# Mutating an antibody Fv against a bacterial CBS domain-containing protein

The target was a bacterial CBS domain-containing protein: MLVENVMTPKEKLIVISPMSTVREALKLMKEHKVRSVIVDKNTEDGAYGLLTFKNILQSIVAEDGDIDLLNVYDIATTPAFSVSAKLDVKYAAKMMVQNSIKRLLVIDNNELYGILTMTDIIGILMDSVE

The starting Fv, numbered sequentially along each chain, was: VH: QVQLQQSGAELVKPGASVKLSCKASGYTFTDSYMYWVKQRPGQGLEWIGEINPYKGKTNFNEKFKSKATLTVDKSSSTAYMQLSSLTSEDSAVYYCTRGYLMDYWGQGTLVTVSA VL: DIQMTQSPASLSVSVGETVTITCRASENVGRYLAWYQQKQGKSPQLLVYAVSILEDGVPSRFSGSGSGTQYSLKINSLQSEDFGSYYCQHNLNDPWTFGGGTKLEIK

Predicted complex (target, then binder):
């Protein structure tokens, strides 16, 4: 089973500019009821990032960051961990477990195709159980 | 257990074509991309291209795009590579290998192009 | 095309020693990097993928590391079955390319 058959496709993803403020990111996450957003490339050759509740908890709450003075690029994970759409899901799962990560961006030739989550993979396993 | 069984050695003349086969077993053939790799003595490894065995879609290293044609037969779980307009530079061992990470390899097929 | 430059080209070492093989990419390949082992007369075998993740059955004396353009494969406490050739490979974009290889000879 390939990542492309399991992933959440790009059309369903929420993407934010790395130059947005953290306040703007929080508003977007609240509006769309999501716990993470994809951080767009800041240049054609740049890397996609990921901004999560964990990043915000650490930088803003635990470290008293100012949501109007910090930009997304200051606190997001860049580059985000990524895999090819052509990868077998088994190897993506091993990557998640070994690196203690829950989400992988799906990127081929520097183009975003989607996101693969631990829930996506477990969902398939759960659907096979009766 | 996953196995990729490749066809036997080929001795061919310049300008001819050859069709190499790779029979897969031990996994669902349509669940993984199939890749082809060239190895010349002392030259290391070169990626040739890929085929999605479910959809038949191919993608090639530009160097091999006019040289190689990739096909599959889903009913026999067999991948094929045809090499055309052979020259001495095409003399090599050719591998089929499974998946994006090339986790299983065939035993290789030696192709010798000799006048 | 991204070029992979591997060093050393060959290395003669004794059992029990620690070996490091390096691979330099002409461009940043991120985590899209794998290592293959090829014993004489055999097909290549996947050793490491995503820079540092060992394929099943690979002994823990092997480790991969690196980022950006600089990557390494380390073999701690070398064993006699470890001799052969080692290749790095990027799979970031087309065409995928391999390093020139490192031949590891047991002294």
């Amino acid at each position: 089973m390939l990542v492309e058959n399991v992933m959440t496709p790009k059309e369903k993803l929420i993407v934010i500019s790395p130059m947005s403020t953290v306040r703007e990111a929080l508003k977007l996450m609240k509006e769309h009821k999501v716990r993470s957003v994809i951080v767009d490339k800041n240049t054609e050759d740049g890397a996609y990032g990921l901004l999560t509740f964990k990043n915000i908890l650490q930088s803003i709450v635990a470290e008293d960051g100012d949501i109007d003075l910090l930009n997304v690029y200051d606190i997001a994970t860049t580059p985000a961990f990524s895999v090819s759409a052509k990868l077998d899901v088994k190897y993506a799962a091993k990557m998640m477990v070994q690196n203690s990560i829950k989400r992988l961006l799906v990127i081929d030739n520097n183009e975003l195709y989607g996101i693969l989550t631990m829930t996506d993979i477990i969902g398939i396993l759960m659907d096979s159980v009766e | 257990q996953v196995q990729l069984q490749q066809s036997g050695a080929e001795l061919v003349k310049p300008g001819a074509s050859v069709k190499l086969s790779c029979k897969a077993s031990g996994y669902t053939f349509t669940d993984s991309y199939m890749y082809w790799v060239k190895q010349r003595p002392g030259q290391g490894l070169e990626w040739i291209g890929e085929i999605n065995p479910y959809k038949g879609k191919t993608n090639f290293n530009e160097k091999f795009k006019s040289k190689a044609t990739l096909t599959v037969d889903k009913s026999s779980s067999t991948a094929y590579m045809q090499l055309s307009s052979l020259t001495s530079e095409d003399s090599a061992v050719y591998y089929c290998t499974r998946g994006y990470l090339m986790d299983y390899w065939g035993q290789g097929t030696l192709v010798t192009v000799s006048a | 095309d991204i070029q992979m430059t591997q060093s050393p080209a060959s290395l003669s070492v004794s059992v029990g020693e620690t070996v490091t093989i390096t691979c330099r990419a002409s461009e940043n390949v991120g985590r899209y990097l794998a290592w293959y082992q090829q014993k004489q007369g055999k097909s290549p075998q996947l050793l490491v993928y995503a820079v540092s993740i060992l394929e099943d059955g690979v002994p823990s004396r092997f480790s991969g590391s690196g980022s950006g353009t600089q990557y390494s494969l380390k073999i701690n406490s070398l064993q006699s079955e470890d001799f052969g050739s080692y290749y790095c490979q990027h799979n970031l974009n087309d065409p995928w390319t391999f390093g020139g290889g490192t031949k590891l000879e047991i002294k």

All structures and binding outcomes here were computed, and none was measured.

## Isoleucine, lysine and tyrosine at VL 49, 53 and 56

The first variant put isoleucine in place of VL Tyr49 in the framework, with lysine in place of Ile53 and tyrosine in place of Asp56 in CDR-L2. The originals all faced a target helix: Tyr49 lay against its Tyr91, Ile53 against Met95 and Gln98, and Asp56 formed a salt bridge with Lys94.

It ranked far lower than the starting design, which remained the baseline. No reliable pose emerged, so lost packing and a lost charge pair were only possible explanations.

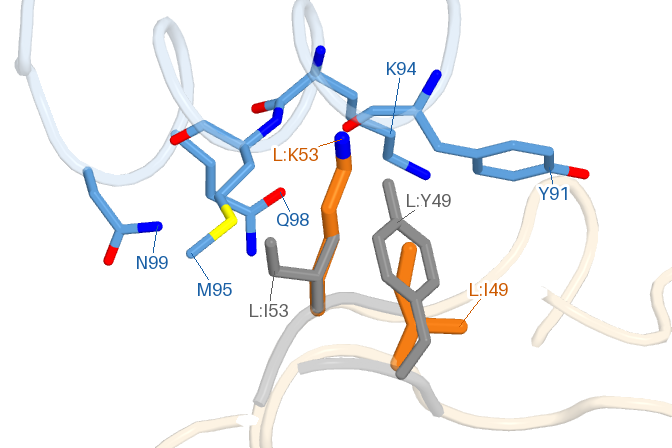
VL Lys53 and Ile49, laid onto the earlier pose near target Tyr91, Met95 and Gln98, with old side chains gray, new ones orange and target residues blue. These views use one predicted model apiece and draw its polar contacts as dashes; the discussion ignores those that don't recur across predictions.

## Methionine, glutamate and alanine at VL 31, 32 and 55

Next came methionine in place of VL Arg31, glutamate in place of Tyr32 and alanine in place of Glu55. In CDR-L1, Arg31 had rested on target Phe81, while Tyr32 packed on Ser82 and Val83 and hydrogen-bonded to Ser82 and the Ile107 backbone. Glu55, in CDR-L2, had packed against and hydrogen-bonded to target Tyr91.

The ranking hardly moved. Met31 and Glu32 only grazed the target and Ala55 made no lasting contact, but VL Ala50 now met target Met95. Gains and losses may have cancelled.

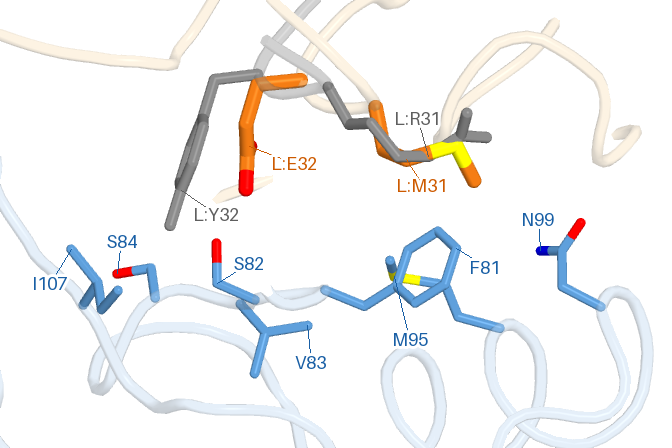
VL Glu32 and Met31 with target Phe81, Ser82, Val83 and Asn99.

## Phenylalanine at VH 100

In CDR-H3, we tried phenylalanine in place of VH Tyr100, which lay against the target loop residues Ser84, Lys86 and Leu87.

This scored level with the baseline. The ring kept the same partners, suggesting that the hydroxyl added little.

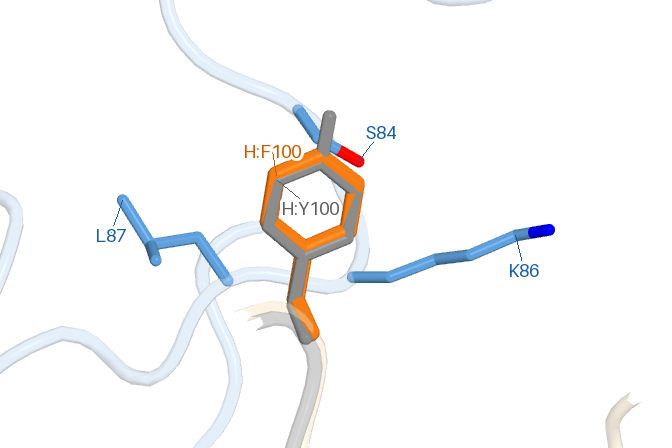
VH Phe100 with target Ser84, Lys86 and Leu87.

## Isoleucine at VH 31, methionine at VH 103 and VL 49

This variant combined isoleucine in place of VH Asp31 with methionine in place of both VH Asp103 and VL Tyr49. Asp31, in CDR-H1, had only brushed target Met1 and Leu2. The other two had packed on target Tyr91, with Asp103 in CDR-H3 also hydrogen-bonding to it.

The calculation strongly disfavored it and found no dependable pose. Both variants replacing VL Tyr49 had now fared badly, hinting that its ring mattered, though neither isolated it.

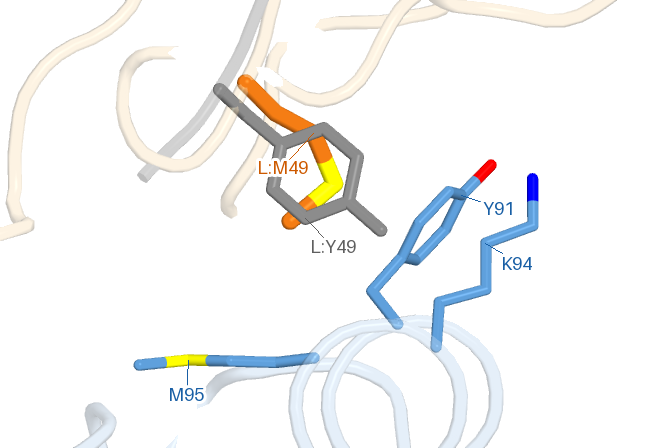
VL Met49 with target Tyr91, Lys94 and Met95.

## Threonine at VL 52

We then saw threonine in place of VL Ser52, a CDR-L2 residue just within reach of target Gln98.

Predicted binding was essentially unchanged. Threonine touched Gln98 just as lightly, so its extra methyl apparently found little to pack against.

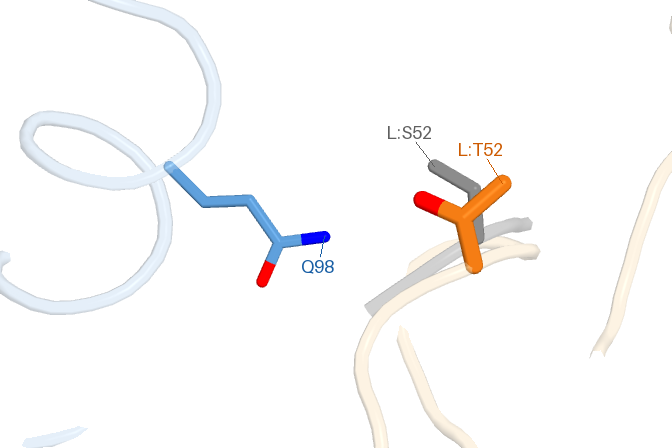
VL Thr52 with target Gln98.

## Aspartate at VL 55

Aspartate in place of VL Glu55 shortened the acid that had packed on and hydrogen-bonded to target Tyr91.

The variant ranked alongside the baseline. Asp55 scarcely reached Tyr91, but VL Tyr49 gained a hydrogen bond to that residue's backbone, perhaps compensating.

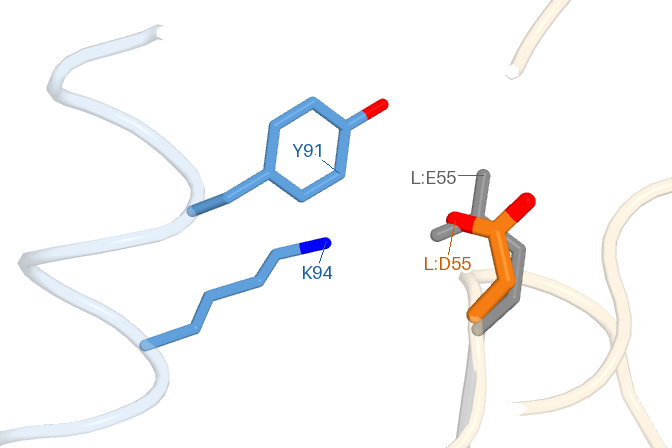
VL Asp55 with target Tyr91 and Lys94.

## Valine at VL 55

Valine in place of VL Glu55 removed the charge beside target Tyr91 altogether.

Again the calculation showed no real preference. Valine had no stable contact, and the bond from VL Tyr49 reappeared. The acid seemed dispensable.

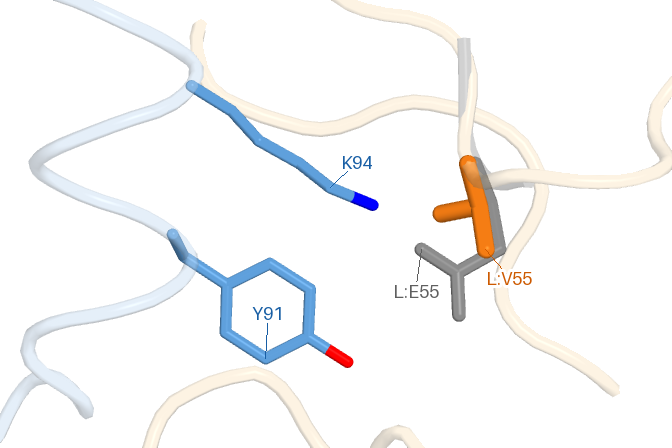
VL Val55 with target Tyr91 and Lys94.

## Methionine at VL 31

Now methionine in place of VL Arg31, the neighbor of target Phe81, was tested alone.

This was a better predicted binder and became the baseline. Met31 kept the packing on Phe81, and VL Ala50 gained contact with target Met95. An uncharged side chain probably suited this hydrophobic patch better than arginine did. In the earlier combination, the accompanying mutations may have masked the benefit.

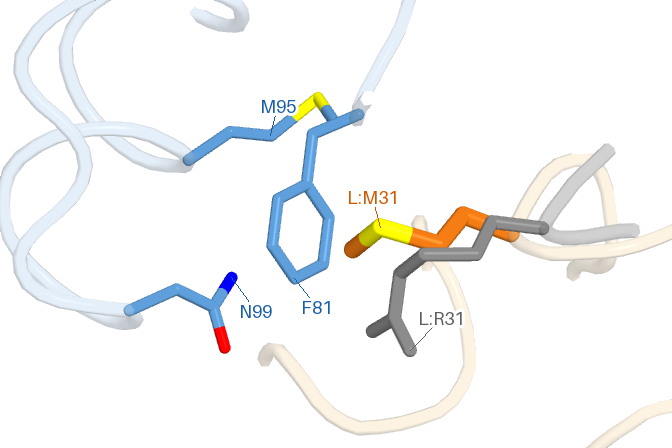
VL Met31 with target Phe81, Met95 and Asn99.

## Methionine at VL 55

On that baseline came methionine in place of VL Glu55, which still hydrogen-bonded to and packed on target Tyr91.

It scored about the same. Met55 packed on Tyr91, VL Tyr49 bonded to the Tyr91 backbone, and VL Met31 reached target Met95, while VH Glu50 lost its packing on target Lys86. Position 55 appeared broadly tolerant.

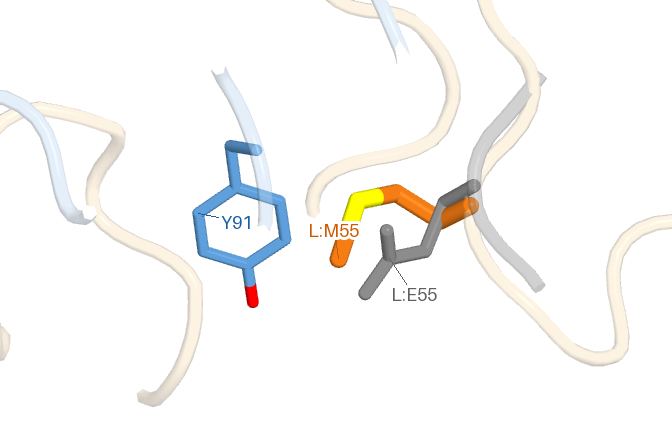
VL Met55 with target Tyr91.

## Phenylalanine at VH 100 and VL 32, glutamine at VL 30

The next variant had phenylalanine in place of both VH Tyr100 and VL Tyr32, plus glutamine in place of VL Gly30 in CDR-L1. Tyr100 had packed on target Ser84, Lys86 and Leu87. Tyr32 had touched Val83 and hydrogen-bonded to Ser82 and the Ile107 backbone, while Gly30 had no consistent partner.

It was predicted to bind more tightly, and all three mutations were carried forward. Phe100 kept the same contacts, and Phe32 traded hydrogen bonds for packing along target Ser82, Val83 and Ser84. Gln30 reached target Ala47 and Pro79 and hydrogen-bonded to Asn110. VL Leu92 also packed on Asn110 and formed a backbone-to-backbone hydrogen bond with Asn109, although VL Glu27 came near the like-charged target Asp45.

Since Phe100 alone had been neutral, the gain probably came from CDR-L1, but its two mutations were never separated.

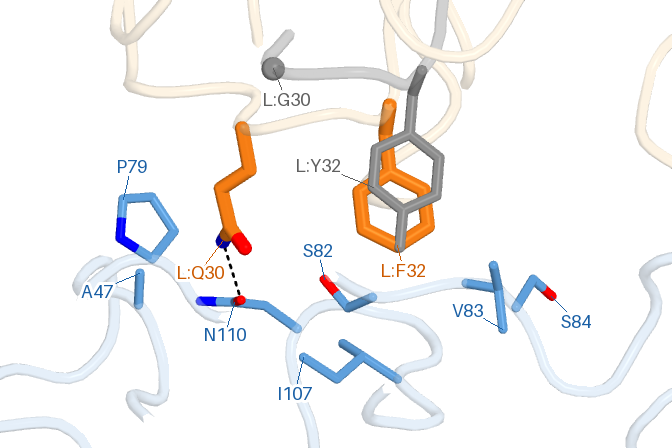
VL Phe32 and Gln30 with target Ala47, Pro79, Ser82, Val83, Ser84 and Asn110.

## Tyrosine at VL 92

In CDR-L3, tyrosine in place of VL Leu92 altered the residue that had just engaged target Asn109 and Asn110.

This ranked far lower. Tyr92 packed on and hydrogen-bonded to Asn110, but the backbone bond to Asn109 disappeared, and VL Gln30 lost its hold on target Pro79 and Asn110. The bulky ring probably displaced its neighbors, a cost that was not repaid by moving VL Glu27 away from target Asp45.

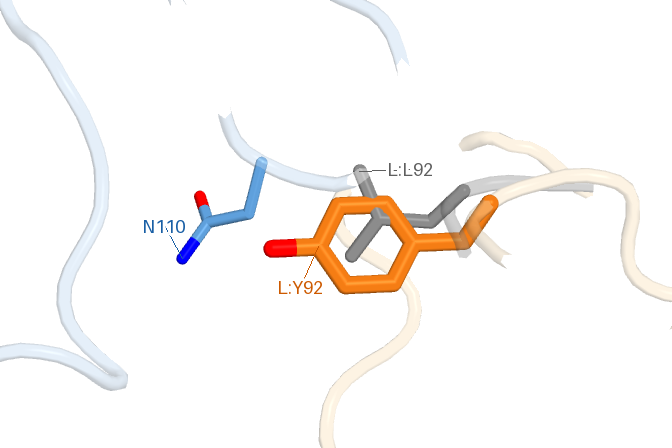
VL Tyr92 with target Asn110.

## Threonine at VL 28

Threonine in place of VL Asn28 changed a CDR-L1 residue with no regular target contact.

The calculation favored neither design. Thr28 only skimmed target Asp45, presumably too peripheral to matter.

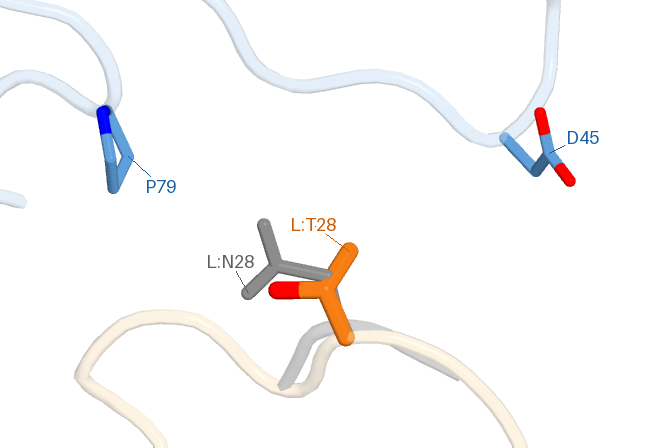
VL Thr28 with target Asp45 and Pro79.

## Glutamate at VH 103

Glutamate in place of VH Asp103 lengthened an acid that had packed against and hydrogen-bonded to target Tyr91.

The ranking held steady. Glu103 kept the packing but lost the hydrogen bond, and VL Glu55 stopped packing on Tyr91. Those particular contacts seemed to count for little.

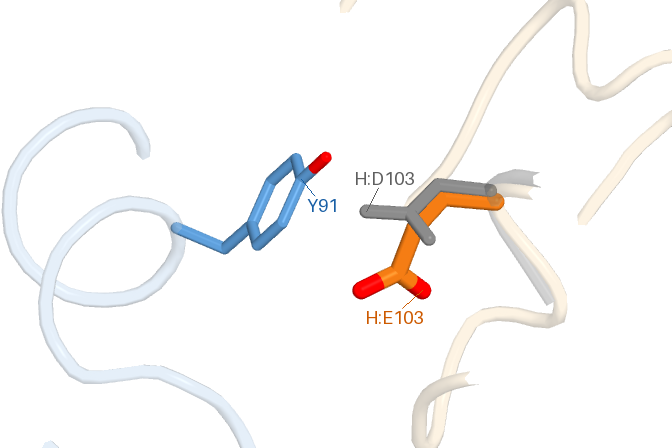
VH Glu103 with target Tyr91.

## Tryptophan at VL 31

Then came tryptophan in place of VL Met31, which by now lay against target Phe81 and Met95.

The variant scored above the baseline and replaced it. Trp31 kept both partners, added packing on target Pro79, and hydrogen-bonded to the backbone at Pro79 and Ala80. An indole offers a broad nonpolar face and an NH donor, which plausibly suited a hydrophobic patch edged by backbone carbonyls.

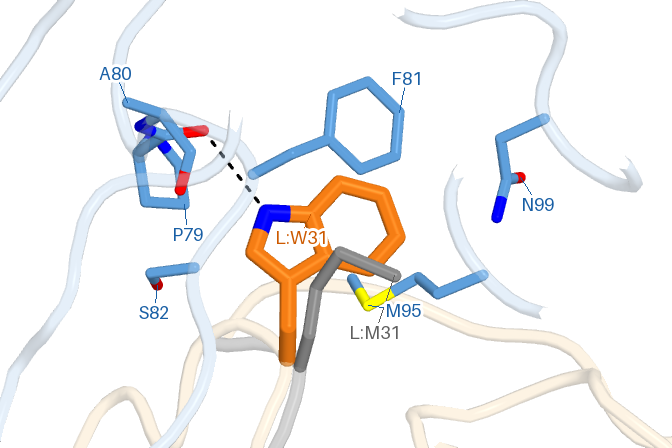
VL Trp31 with target Pro79, Ala80, Phe81 and Met95.

## Tryptophan at VH 33, tyrosine at VH 100, alanine at VL 32

Here we had tryptophan in place of VH Tyr33, tyrosine in place of VH Phe100 and alanine in place of VL Phe32. Tyr33, in CDR-H1, had packed on target Leu2 and Lys86, Phe100 on Ser84, Lys86 and Leu87, and Phe32 on Ser82 through Ser84 and Ile107.

It was a much poorer predicted binder. Tyr100 kept the same contacts, but Trp33 lost Leu2, Ala32 no longer engaged the target, and VL Gln30 lost target Ala47 and Asn110. Removing the ring at VL 32 was a plausible cause, though glutamate there had been tolerated in an earlier combination, and Trp33 may have contributed.

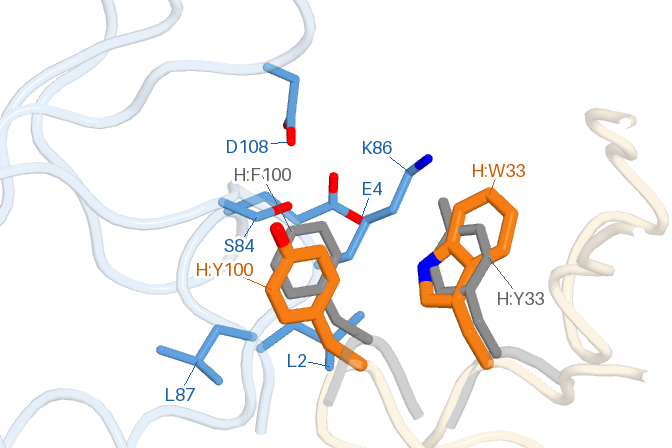
VH Tyr100 and Trp33 with target Leu2, Ser84, Lys86 and Leu87.

## Leucine at VH 33, isoleucine at VH 101, proline at VL 53

This variant put leucine in place of VH Tyr33, isoleucine in place of VH Leu101 and proline in place of VL Ile53. Tyr33 had touched target Leu2 and Lys86, Leu101 in CDR-H3 had touched Leu87 and Tyr91, and Ile53 had touched Met95 and Gln98.

It was predicted to bind more weakly. Both VH replacements kept their partners, whereas Pro53 lost Met95. That loss, or proline's constraint on the backbone, might explain the drop, but the VH mutations could not be excluded.

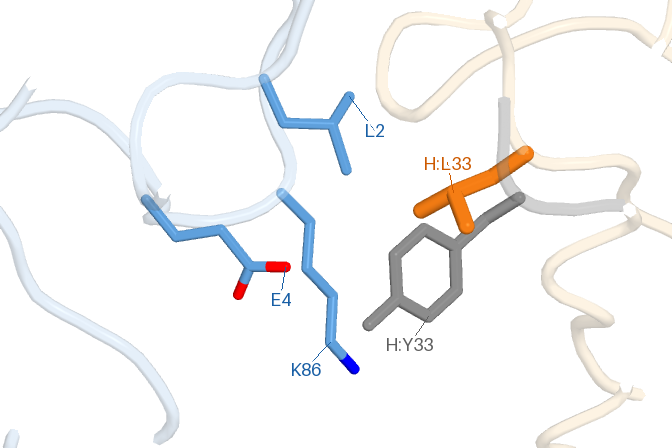
VH Leu33 with target Leu2, Glu4 and Lys86.

## Alanine at VL 92

Alanine in place of VL Leu92 trimmed the residue that packed on target Asn110 and bonded through its backbone to Asn109.

It scored below the baseline. The backbone bond survived, but the packing vanished. Taken with the tyrosine result, this suggested a space that leucine filled without crowding.

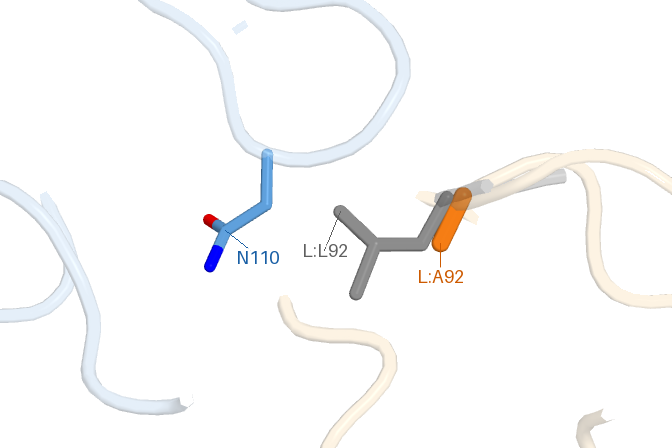
VL Ala92 with target Asn110.

## The resulting design

The best design carried VH Phe100 with VL Gln30, Trp31 and Phe32. It ranked far higher than the start, with a confidently modelled interface.

Its sequence was: VH: QVQLQQSGAELVKPGASVKLSCKASGYTFTDSYMYWVKQRPGQGLEWIGEINPYKGKTNFNEKFKSKATLTVDKSSSTAYMQLSSLTSEDSAVYYCTRGFLMDYWGQGTLVTVSA VL: DIQMTQSPASLSVSVGETVTITCRASENVQWFLAWYQQKQGKSPQLLVYAVSILEDGVPSRFSGSGSGTQYSLKINSLQSEDFGSYYCQHNLNDPWTFGGGTKLEIK

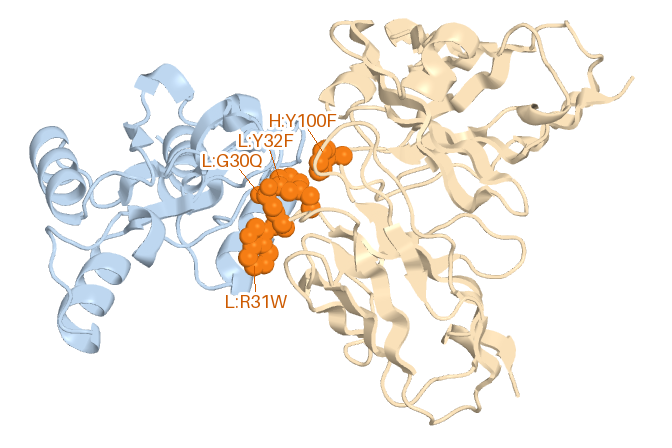
The final complex, with the target pale blue, the binder pale orange and side chains that differ from the start as orange spheres.

## What the predictions favored

The clearest preference was at VL 31, for a large hydrophobic residue that covered target Pro79, Phe81 and Met95 and could hydrogen-bond to the backbone. Tryptophan ranked above methionine, and methionine above arginine. Beside it, the calculation favored VL Gln30, reaching target Asn110, together with VL Phe32 along Ser82 to Ser84. VL 92 did best with a medium-sized aliphatic residue against Asn110.

On the VH side, either tyrosine or phenylalanine served at position 100. Tyr33 and Leu101 supplied further packing, and Glu50 formed a salt bridge with target Lys86. Along the target helix, the best design retained the VL Tyr49 ring on Tyr91, Ile53 on Met95 and the Asp56 salt bridge to Lys94. The mutations tried at VL 28, 52 and 55 made little difference, as did glutamate at VH 103.

The predictions argued most directly against tyrosine or alanine at VL 92. They also cautioned against stripping VL 32 down to alanine or replacing VH Tyr33, VL Tyr49 or VL Ile53, although that evidence came only from combined mutations.